Antibody Fv variants against the Arabidopsis receptor-like kinase SD3-1

This site on SD3-1, a G-type lectin S-receptor-like serine/threonine-protein kinase from Arabidopsis thaliana, posed a mixed chemical problem. Much of it is loop, where backbone groups and polar side chains lie among proline and leucine, while neighbouring strand and helix residues add aromatic rings. A binder had to cover nonpolar surface while still supplying partners for the polar groups.

The target sequence was: EIQLGSKLVVGENTLWVSNNGDFALGFFNPPGLLNRFSIGIWFNSNSIPYDQRKVVWVAGAGVVVSDNSSYFELTRNGELVLFDSLLGVPVWNSKTNRFSVSSALLRDDGNLVLLKDREEIVWQSFG

The starting Fv was: VH: QVQLQESGPGLVKPSQTLSLTCSFSGFSFVNSGYHVGWIRQPSGKGLEWLAHIYHSGITNYNPSLKSRLTISKDTSKNQVSLKITSVTAADTAVYFCARIRYDYFRGYTAMDVWGQGTLVTVSS VL: DIQMTQSTSSLSASVGDRVTITCRASQSISNYLSWYQQKPGKAVKLLIYDASNLETGVPSRFSGSGSGTDYTLTISSLQQEDFATYFCQQLNNGPLTFGQGTKLEIK

Predicted structure:
Amino acid sequence: EIQLGSKLVVGENTLWVSNNGDFALGFFNPPGLLNRFSIGIWFNSNSIPYDQRKVVWVAGAGVVVSDNSSYFELTRNGELVLFDSLLGVPVWNSKTNRFSVSSALLRDDGNLVLLKDREEIVWQSFG
Amino acid sequence: QVQLQESGPGLVKPSQTLSLTCSFSGFSFVNSGYHVGWIRQPSGKGLEWLAHIYHSGITNYNPSLKSRLTISKDTSKNQVSLKITSVTAADTAVYFCARIRYDYFRGYTAMDVWGQGTLVTVSS
Amino acid sequence: DIQMTQSTSSLSASVGDRVTITCRASQSISNYLSWYQQKPGKAVKLLIYDASNLETGVPSRFSGSGSGTDYTLTISSLQQEDFATYFCQQLNNGPLTFGQGTKLEIK
Repeated sequence: EIQLGSKLVVGENTLWVSNNGDFALGFFNPPGLLNRFSIGIWFNSNSIPYDQRKVVWVAGAGVVVSDNSSYFELTRNGELVLFDSLLGVPVWNSKTNRFSVSSALLRDDGNLVLLKDREEIVWQSFG
Repeated sequence: QVQLQESGPGLVKPSQTLSLTCSFSGFSFVNSGYHVGWIRQPSGKGLEWLAHIYHSGITNYNPSLKSRLTISKDTSKNQVSLKITSVTAADTAVYFCARIRYDYFRGYTAMDVWGQGTLVTVSS
Repeated sequence: DIQMTQSTSSLSASVGDRVTITCRASQSISNYLSWYQQKPGKAVKLLIYDASNLETGVPSRFSGSGSGTDYTLTISSLQQEDFATYFCQQLNNGPLTFGQGTKLEIK
């Protein structure tokens, strides 16, 4: 379960992983773009090279950020935010800052969900 | 043990098409973290990146030359080819192919192995 | 386009000298910088990637440093085989661009 304030940063090679390990969420460099990174969810298998893993979701339909320590954060207001640190602006957010989000979960089916009271889904990546 | 070797025509007349082939060995182009690309160097001048290609077919071109460049691959032969149309004396250079290291999380990090280069002269 | 500037085109030095070569980018390149060695008739050789990481097989007398727009290649004790031309390259943005080169010559 992903707590409020959790952050992924370009270059730190950290991932949010589903409970059974089958799915991961993190930054990746889409092939053909130089120093540009998307947030995506992919099937997490150590036997498949990363560039062949199928991405099942990307934040903002593939918006990108630079490497300048750009980040993806579940804010304390309960909003997922993709922030480009070079530009100094968010490039995408979930628009959930008034949904009383208590946490997020990357489910074992690859769906990223935002939860109210650690139970009620108030936003999901699939939707 | 990784090796790249350029082959080309040596001499090309103005307005013709220059064709170059990079043959490589010692690494897997398919399912790898590598692109293969072309760089040129006119005599006594700096290096100029031209294009590179990934095993998936995704290409990147130097936009200043893109209208005249075509990069292609033949993965069964471990070859990458470049064509430059409508050449002029300004295209006279040593042409290098190089392997470009690509990391899914970091991006492009280096041209880690180069060929020895092949001279192409554009002259009447 | 990101321009890479090596302000010194030629540098004279003796075996054993400490040599520095500088490279400046026209904008921040987030350490997406590599250094190469070029000798006539030979394949270009990668020395340093990610601004400071020594490529496997490159002698430890070579080192890279810098960040943002300003980068440096250092040879701590010059050897006879180090006389060559050195290029920096950025891989942050397309088009990929190189510095103009610094030729290192025997004094």

Numbering runs sequentially along each chain, not by an antibody scheme. Every structure and outcome here was computed, and none was measured in a laboratory.

Trial 1 changed Y to V at heavy position 104, in CDR-H3. The tyrosine lay against target F28, Y50 and D51, and its backbone hydrogen-bonded to that of target N29. Predicted binding was about the same, and the starting design was kept. Valine held all those contacts, which suggested that the tyrosine ring added little over a small nonpolar group.

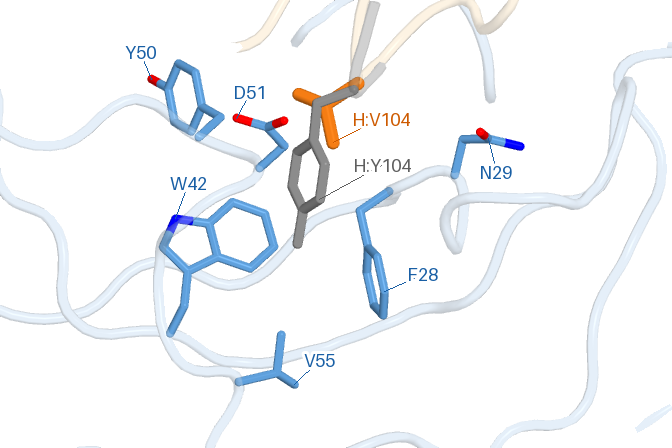
Heavy Y to V at position 104, with the old side chain gray, the new one orange, and target F28, N29, W42, Y50, D51 and V55 blue. In every panel, a dashed line is a polar contact in that particular model; the text goes by what most predictions agree on, which may be fewer bonds.

Trial 2 changed Y to T at light position 32, in CDR-L1, where the tyrosine rested on target N35 and D67 and hydrogen-bonded to D67. The variant ranked far worse and was dropped. It could not be placed reliably on the target, so its contacts were unknown. Threonine has a hydroxyl too, but probably lacked the reach and surface of the ring.

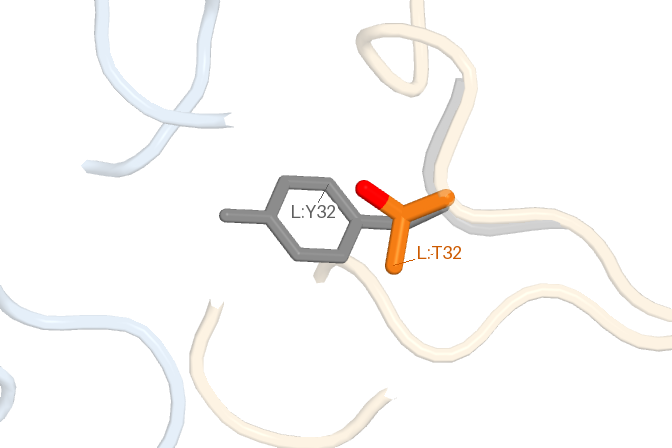
Light Y to T at position 32, with the old binder laid onto the new pose.

Trial 3 changed N to T at heavy position 31, a CDR-H1 residue that sat against target Q52. This design was predicted to bind more tightly and became the best design so far. Threonine only grazed Q52, so the contacts did not explain the gain.

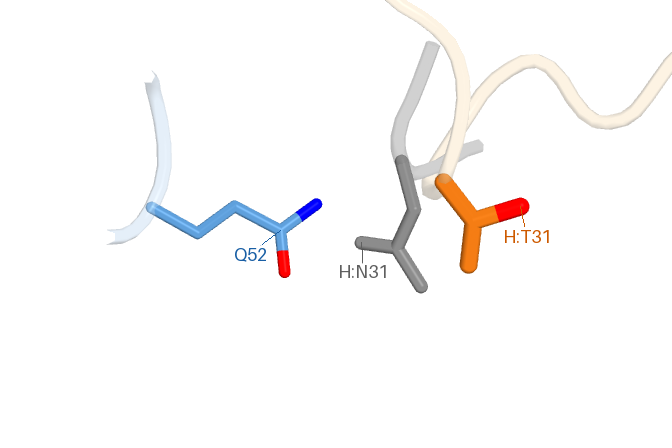
Heavy N to T at position 31, beside target Q52.

Trial 4 changed Y to M at both heavy positions 104 and 108, in CDR-H3. Heavy Y104 now touched target F28, W42, Y50 and D51, and heavy Y108 touched target L34. The pair ranked slightly worse and was not kept. Heavy M108 still met L34. Heavy M104 kept the backbone bond to target N29 and made another through its own backbone to Y50, but left F28 and D51. Heavy Y54 also lost its hydrogen bond to target D51. Flexible chains may have fitted less well than rings, though neither substitution was tested alone.

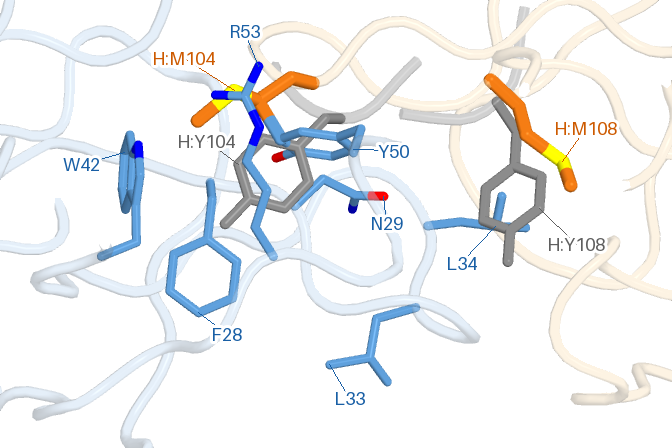
Heavy Y to M at positions 104 and 108, with target residues including F28, L34, W42 and Y50.

Trial 5 combined Y to E at heavy position 104, facing the target's aromatic cluster, with Y to L at light position 32, the partner of target N35 and D67. Predicted binding was far weaker, and both were discarded. No trustworthy arrangement of the complex emerged. A carboxylate among rings and near target D51 could have been unfavorable, but trial 2 suggested that losing light Y32 might have been enough.

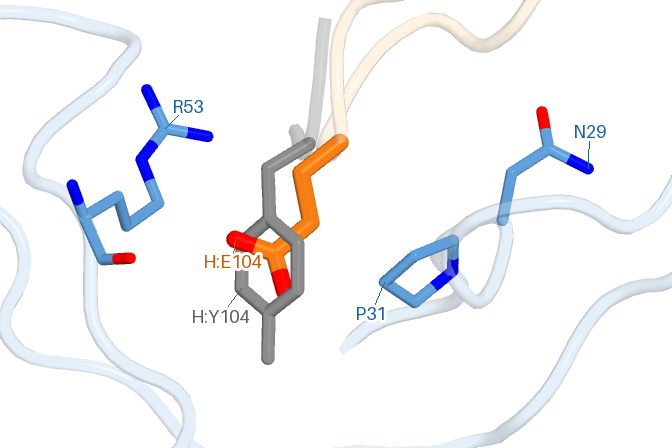
Heavy Y to E at position 104, with the old binder laid onto the new pose and target N29, P31 and R53 drawn.

Trial 6 paired Y to L at light position 32 with N to F at light position 93, in CDR-L3. The tyrosine engaged target N35 and D67, whereas the asparagine only brushed target L34 and R36. The result was a far poorer predicted binder and was set aside. Its placement was again uncertain. Every variant lacking light Y32 behaved this way, pointing to that loss as the likely cause and leaving the phenylalanine's effect unresolved.

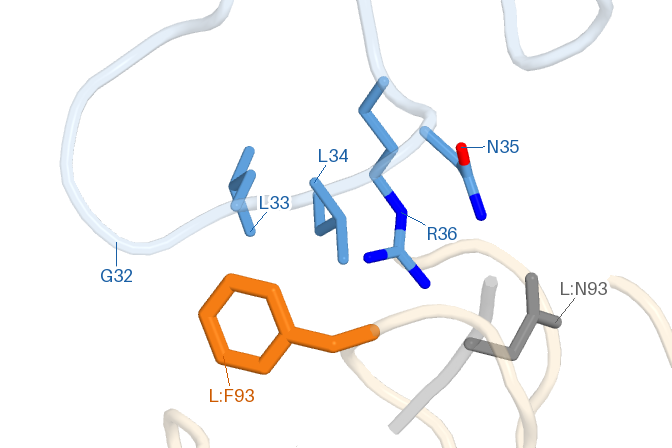
Light N to F at position 93, with target G32 through R36.

Trial 7 changed V to S at heavy position 30, in CDR-H1, and Y to W at heavy position 104. The valine scarcely reached target Q52, while the tyrosine contacted target F28, W42, Y50 and D51. The design ranked far better, and both substitutions were carried forward. Serine remained marginal to Q52. Tryptophan kept the tyrosine's contacts, including the backbone bond to target N29, and also reached target V55. The larger indole probably filled this patch more completely, although this trial alone could not apportion the credit.

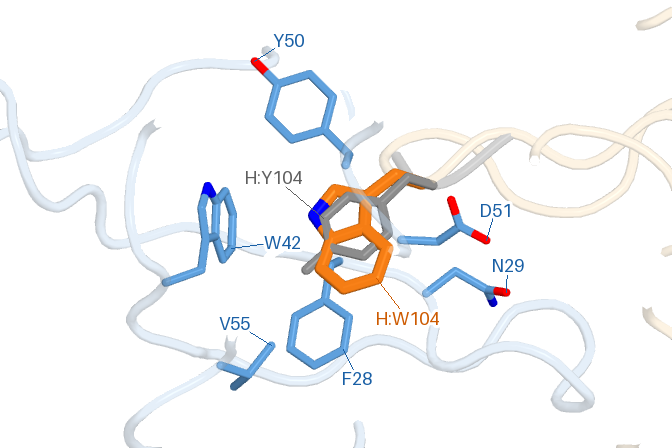
Heavy Y to W at position 104, among target F28, N29, W42, Y50, D51 and V55.

Trial 8 changed H to W at heavy position 35, in CDR-H1, and L to M at light position 91, in CDR-L3. The old residues made only glancing contact with target G32 and L34, respectively. The variant was predicted to bind more weakly and was not retained. Heavy W35 leaned on target P31, and the backbone of light M91 hydrogen-bonded to target N35. However, heavy Y54 left P31, heavy R106 lost its salt bridge to target D67, and heavy Y108 shifted its hydrogen bond from the target's G32 backbone to that of P31. The new contacts may have come at the expense of better ones.

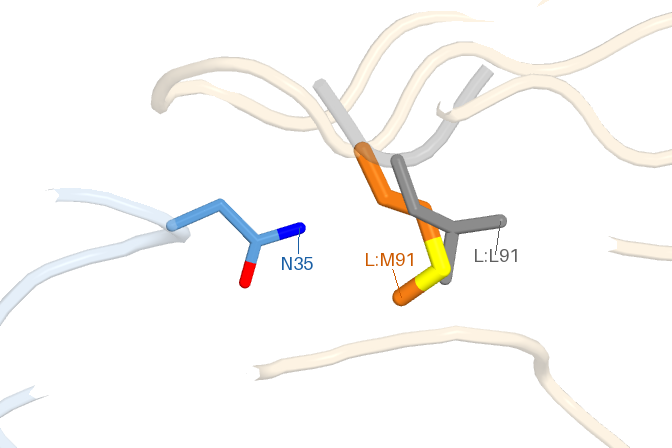
Light L to M at position 91, beside target N35.

Trial 9 changed H to Q at heavy position 35, on the fringe of target G32. The ranking hardly moved, so histidine stayed. Glutamine was just as peripheral, and nearby contacts were both gained and lost. This polar side chain apparently offered the target loop nothing new.

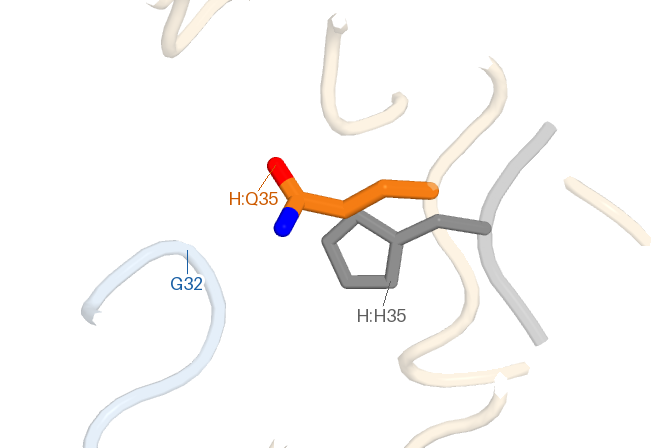
Heavy H to Q at position 35, beside target G32.

Trial 10 changed W to V at heavy position 104, where the indole spanned target F28, W42, Y50, D51 and V55. Predicted binding was far weaker than for the best design so far, which kept its tryptophan. Valine preserved the backbone bond to target N29 but lost W42 and V55, and heavy Y54 and Y102 drew away from target P31. Since valine had matched tyrosine in trial 1, tryptophan's wider coverage was probably the main source of the gain in trial 7.

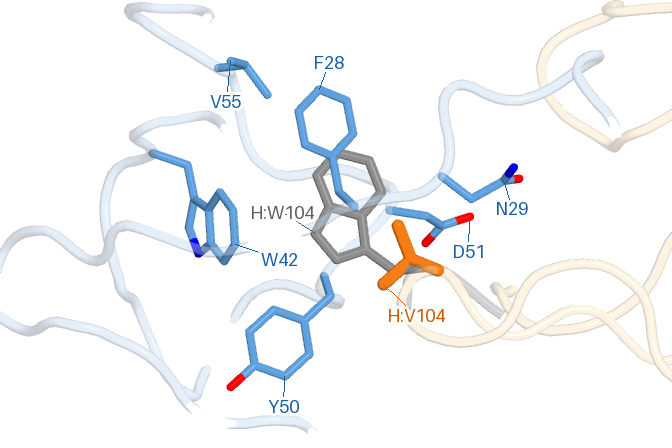
Heavy W to V at position 104, among target F28, N29, W42, Y50, D51 and V55.

Trial 11 changed H to Y at heavy position 35 and G to Y at light position 94, in CDR-L3. The histidine skimmed target G32, and the glycine skimmed target L34. This was a better predicted binder, and it became the best design so far. Both tyrosines hydrogen-bonded to the G32 backbone, and light Y94 also lay against L34, while light S30 lost a hydrogen bond to target N68. Tyrosine plausibly delivered a donor to the loop as histidine, glutamine and tryptophan at heavy position 35 had not, but neither substitution was isolated.

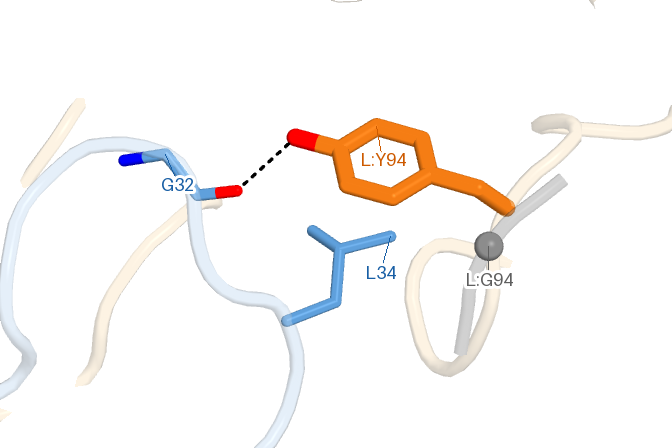
Light G to Y at position 94, with target G32 and L34.

Trial 12 changed N to L at both heavy position 60, in CDR-H2, and light position 93. Heavy N60 hydrogen-bonded to the backbone of target G32, and light N93 lightly touched target L34. Predicted binding was essentially unchanged, and neither was adopted. Both leucines made only faint contact, while the backbones of heavy S30 and T31 gained hydrogen bonds to target Q52. The lost bond to G32 may have been dispensable or offset by these.

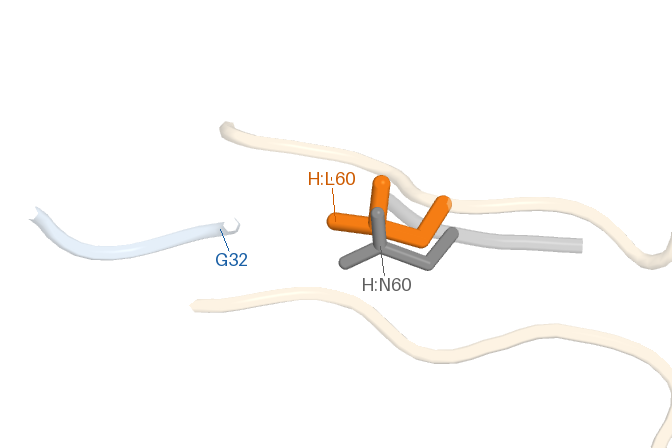
Heavy N to L at position 60, beside target G32.

Trial 13 changed Y to M at heavy position 102, in CDR-H3, and Y to W at light position 94. Heavy Y102 covered target N29 and P31 and hydrogen-bonded to the N29 backbone, while light Y94 engaged target G32 and L34. The design ranked worse, so both tyrosines stayed. Light W94 reproduced the old contacts, but heavy M102 lost the hydrogen bond and most of the packing. Heavy Y54 and H55 also lost their bonds to target D51, as did heavy N60 to G32. Removing heavy Y102 seemed the likelier cause, though the bulkier tryptophan could have contributed.

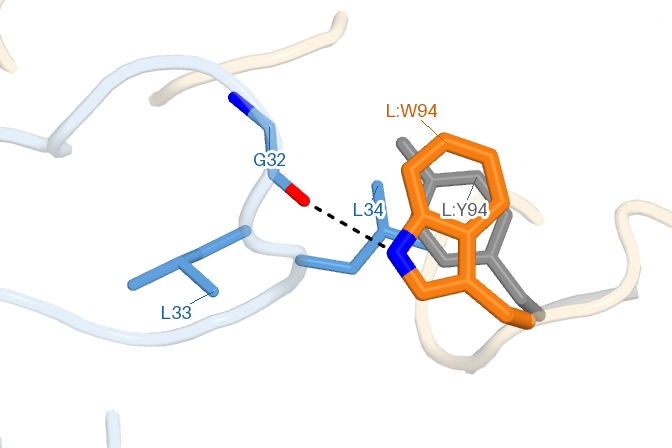
Light Y to W at position 94, with target G32, L33 and L34.

Trial 14 changed N to Q at light position 92, a CDR-L3 residue that touched and hydrogen-bonded to target N35. It ranked about the same, and asparagine was kept. Glutamine made the same contacts, suggesting that either amide fitted. Among other shifts, light Y32 gained a hydrogen bond to N35 and heavy R106 lost its salt bridge to target D67.

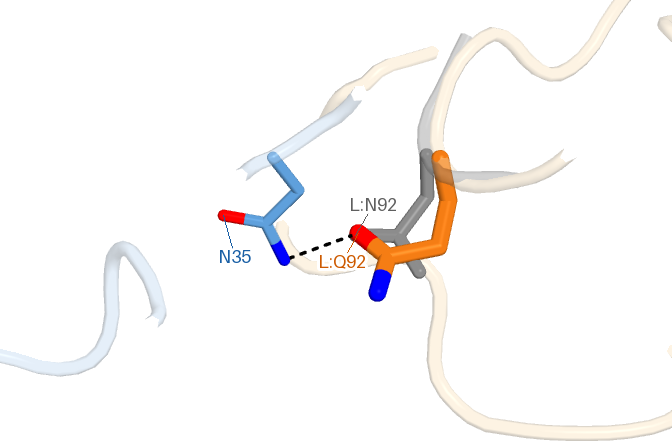
Light N to Q at position 92, beside target N35.

The overall best was the design from trial 11, which ranked far better than the start and had a confidently predicted interface. Its heavy chain carried V to S at position 30, N to T at 31, H to Y at 35 and Y to W at 104, and its light chain carried G to Y at position 94.

Its sequence was: VH: QVQLQESGPGLVKPSQTLSLTCSFSGFSFSTSGYYVGWIRQPSGKGLEWLAHIYHSGITNYNPSLKSRLTISKDTSKNQVSLKITSVTAADTAVYFCARIRYDWFRGYTAMDVWGQGTLVTVSS VL: DIQMTQSTSSLSASVGDRVTITCRASQSISNYLSWYQQKPGKAVKLLIYDASNLETGVPSRFSGSGSGTDYTLTISSLQQEDFATYFCQQLNNYPLTFGQGTKLEIK

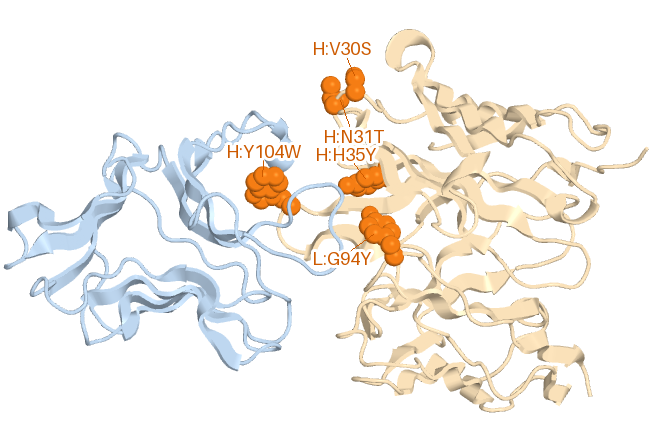
The whole final complex, with the target pale blue, the binder pale orange, and side chains that differ from the start as orange spheres.

The predictions favored an interface carried by aromatic side chains. Heavy position 104 did best with tryptophan, spanning target F28, W42, Y50 and V55 while its backbone paired with N29. Light position 32 called for tyrosine against target N35 and D67. Along the target loop from N29 to L34, the favored design used rings that also hydrogen-bond to backbone: tyrosine at heavy position 102 and, as a pair, at heavy 35 and light 94. Heavy Y54, F105 and Y108 added supporting contacts that were not tested singly. Threonine was preferred to asparagine at heavy position 31 for no evident reason, and either amide served at light position 92. The predictions argued most strongly against replacing light Y32 or shrinking heavy W104, and less conclusively against methionine at heavy position 102 or tryptophan at heavy position 35.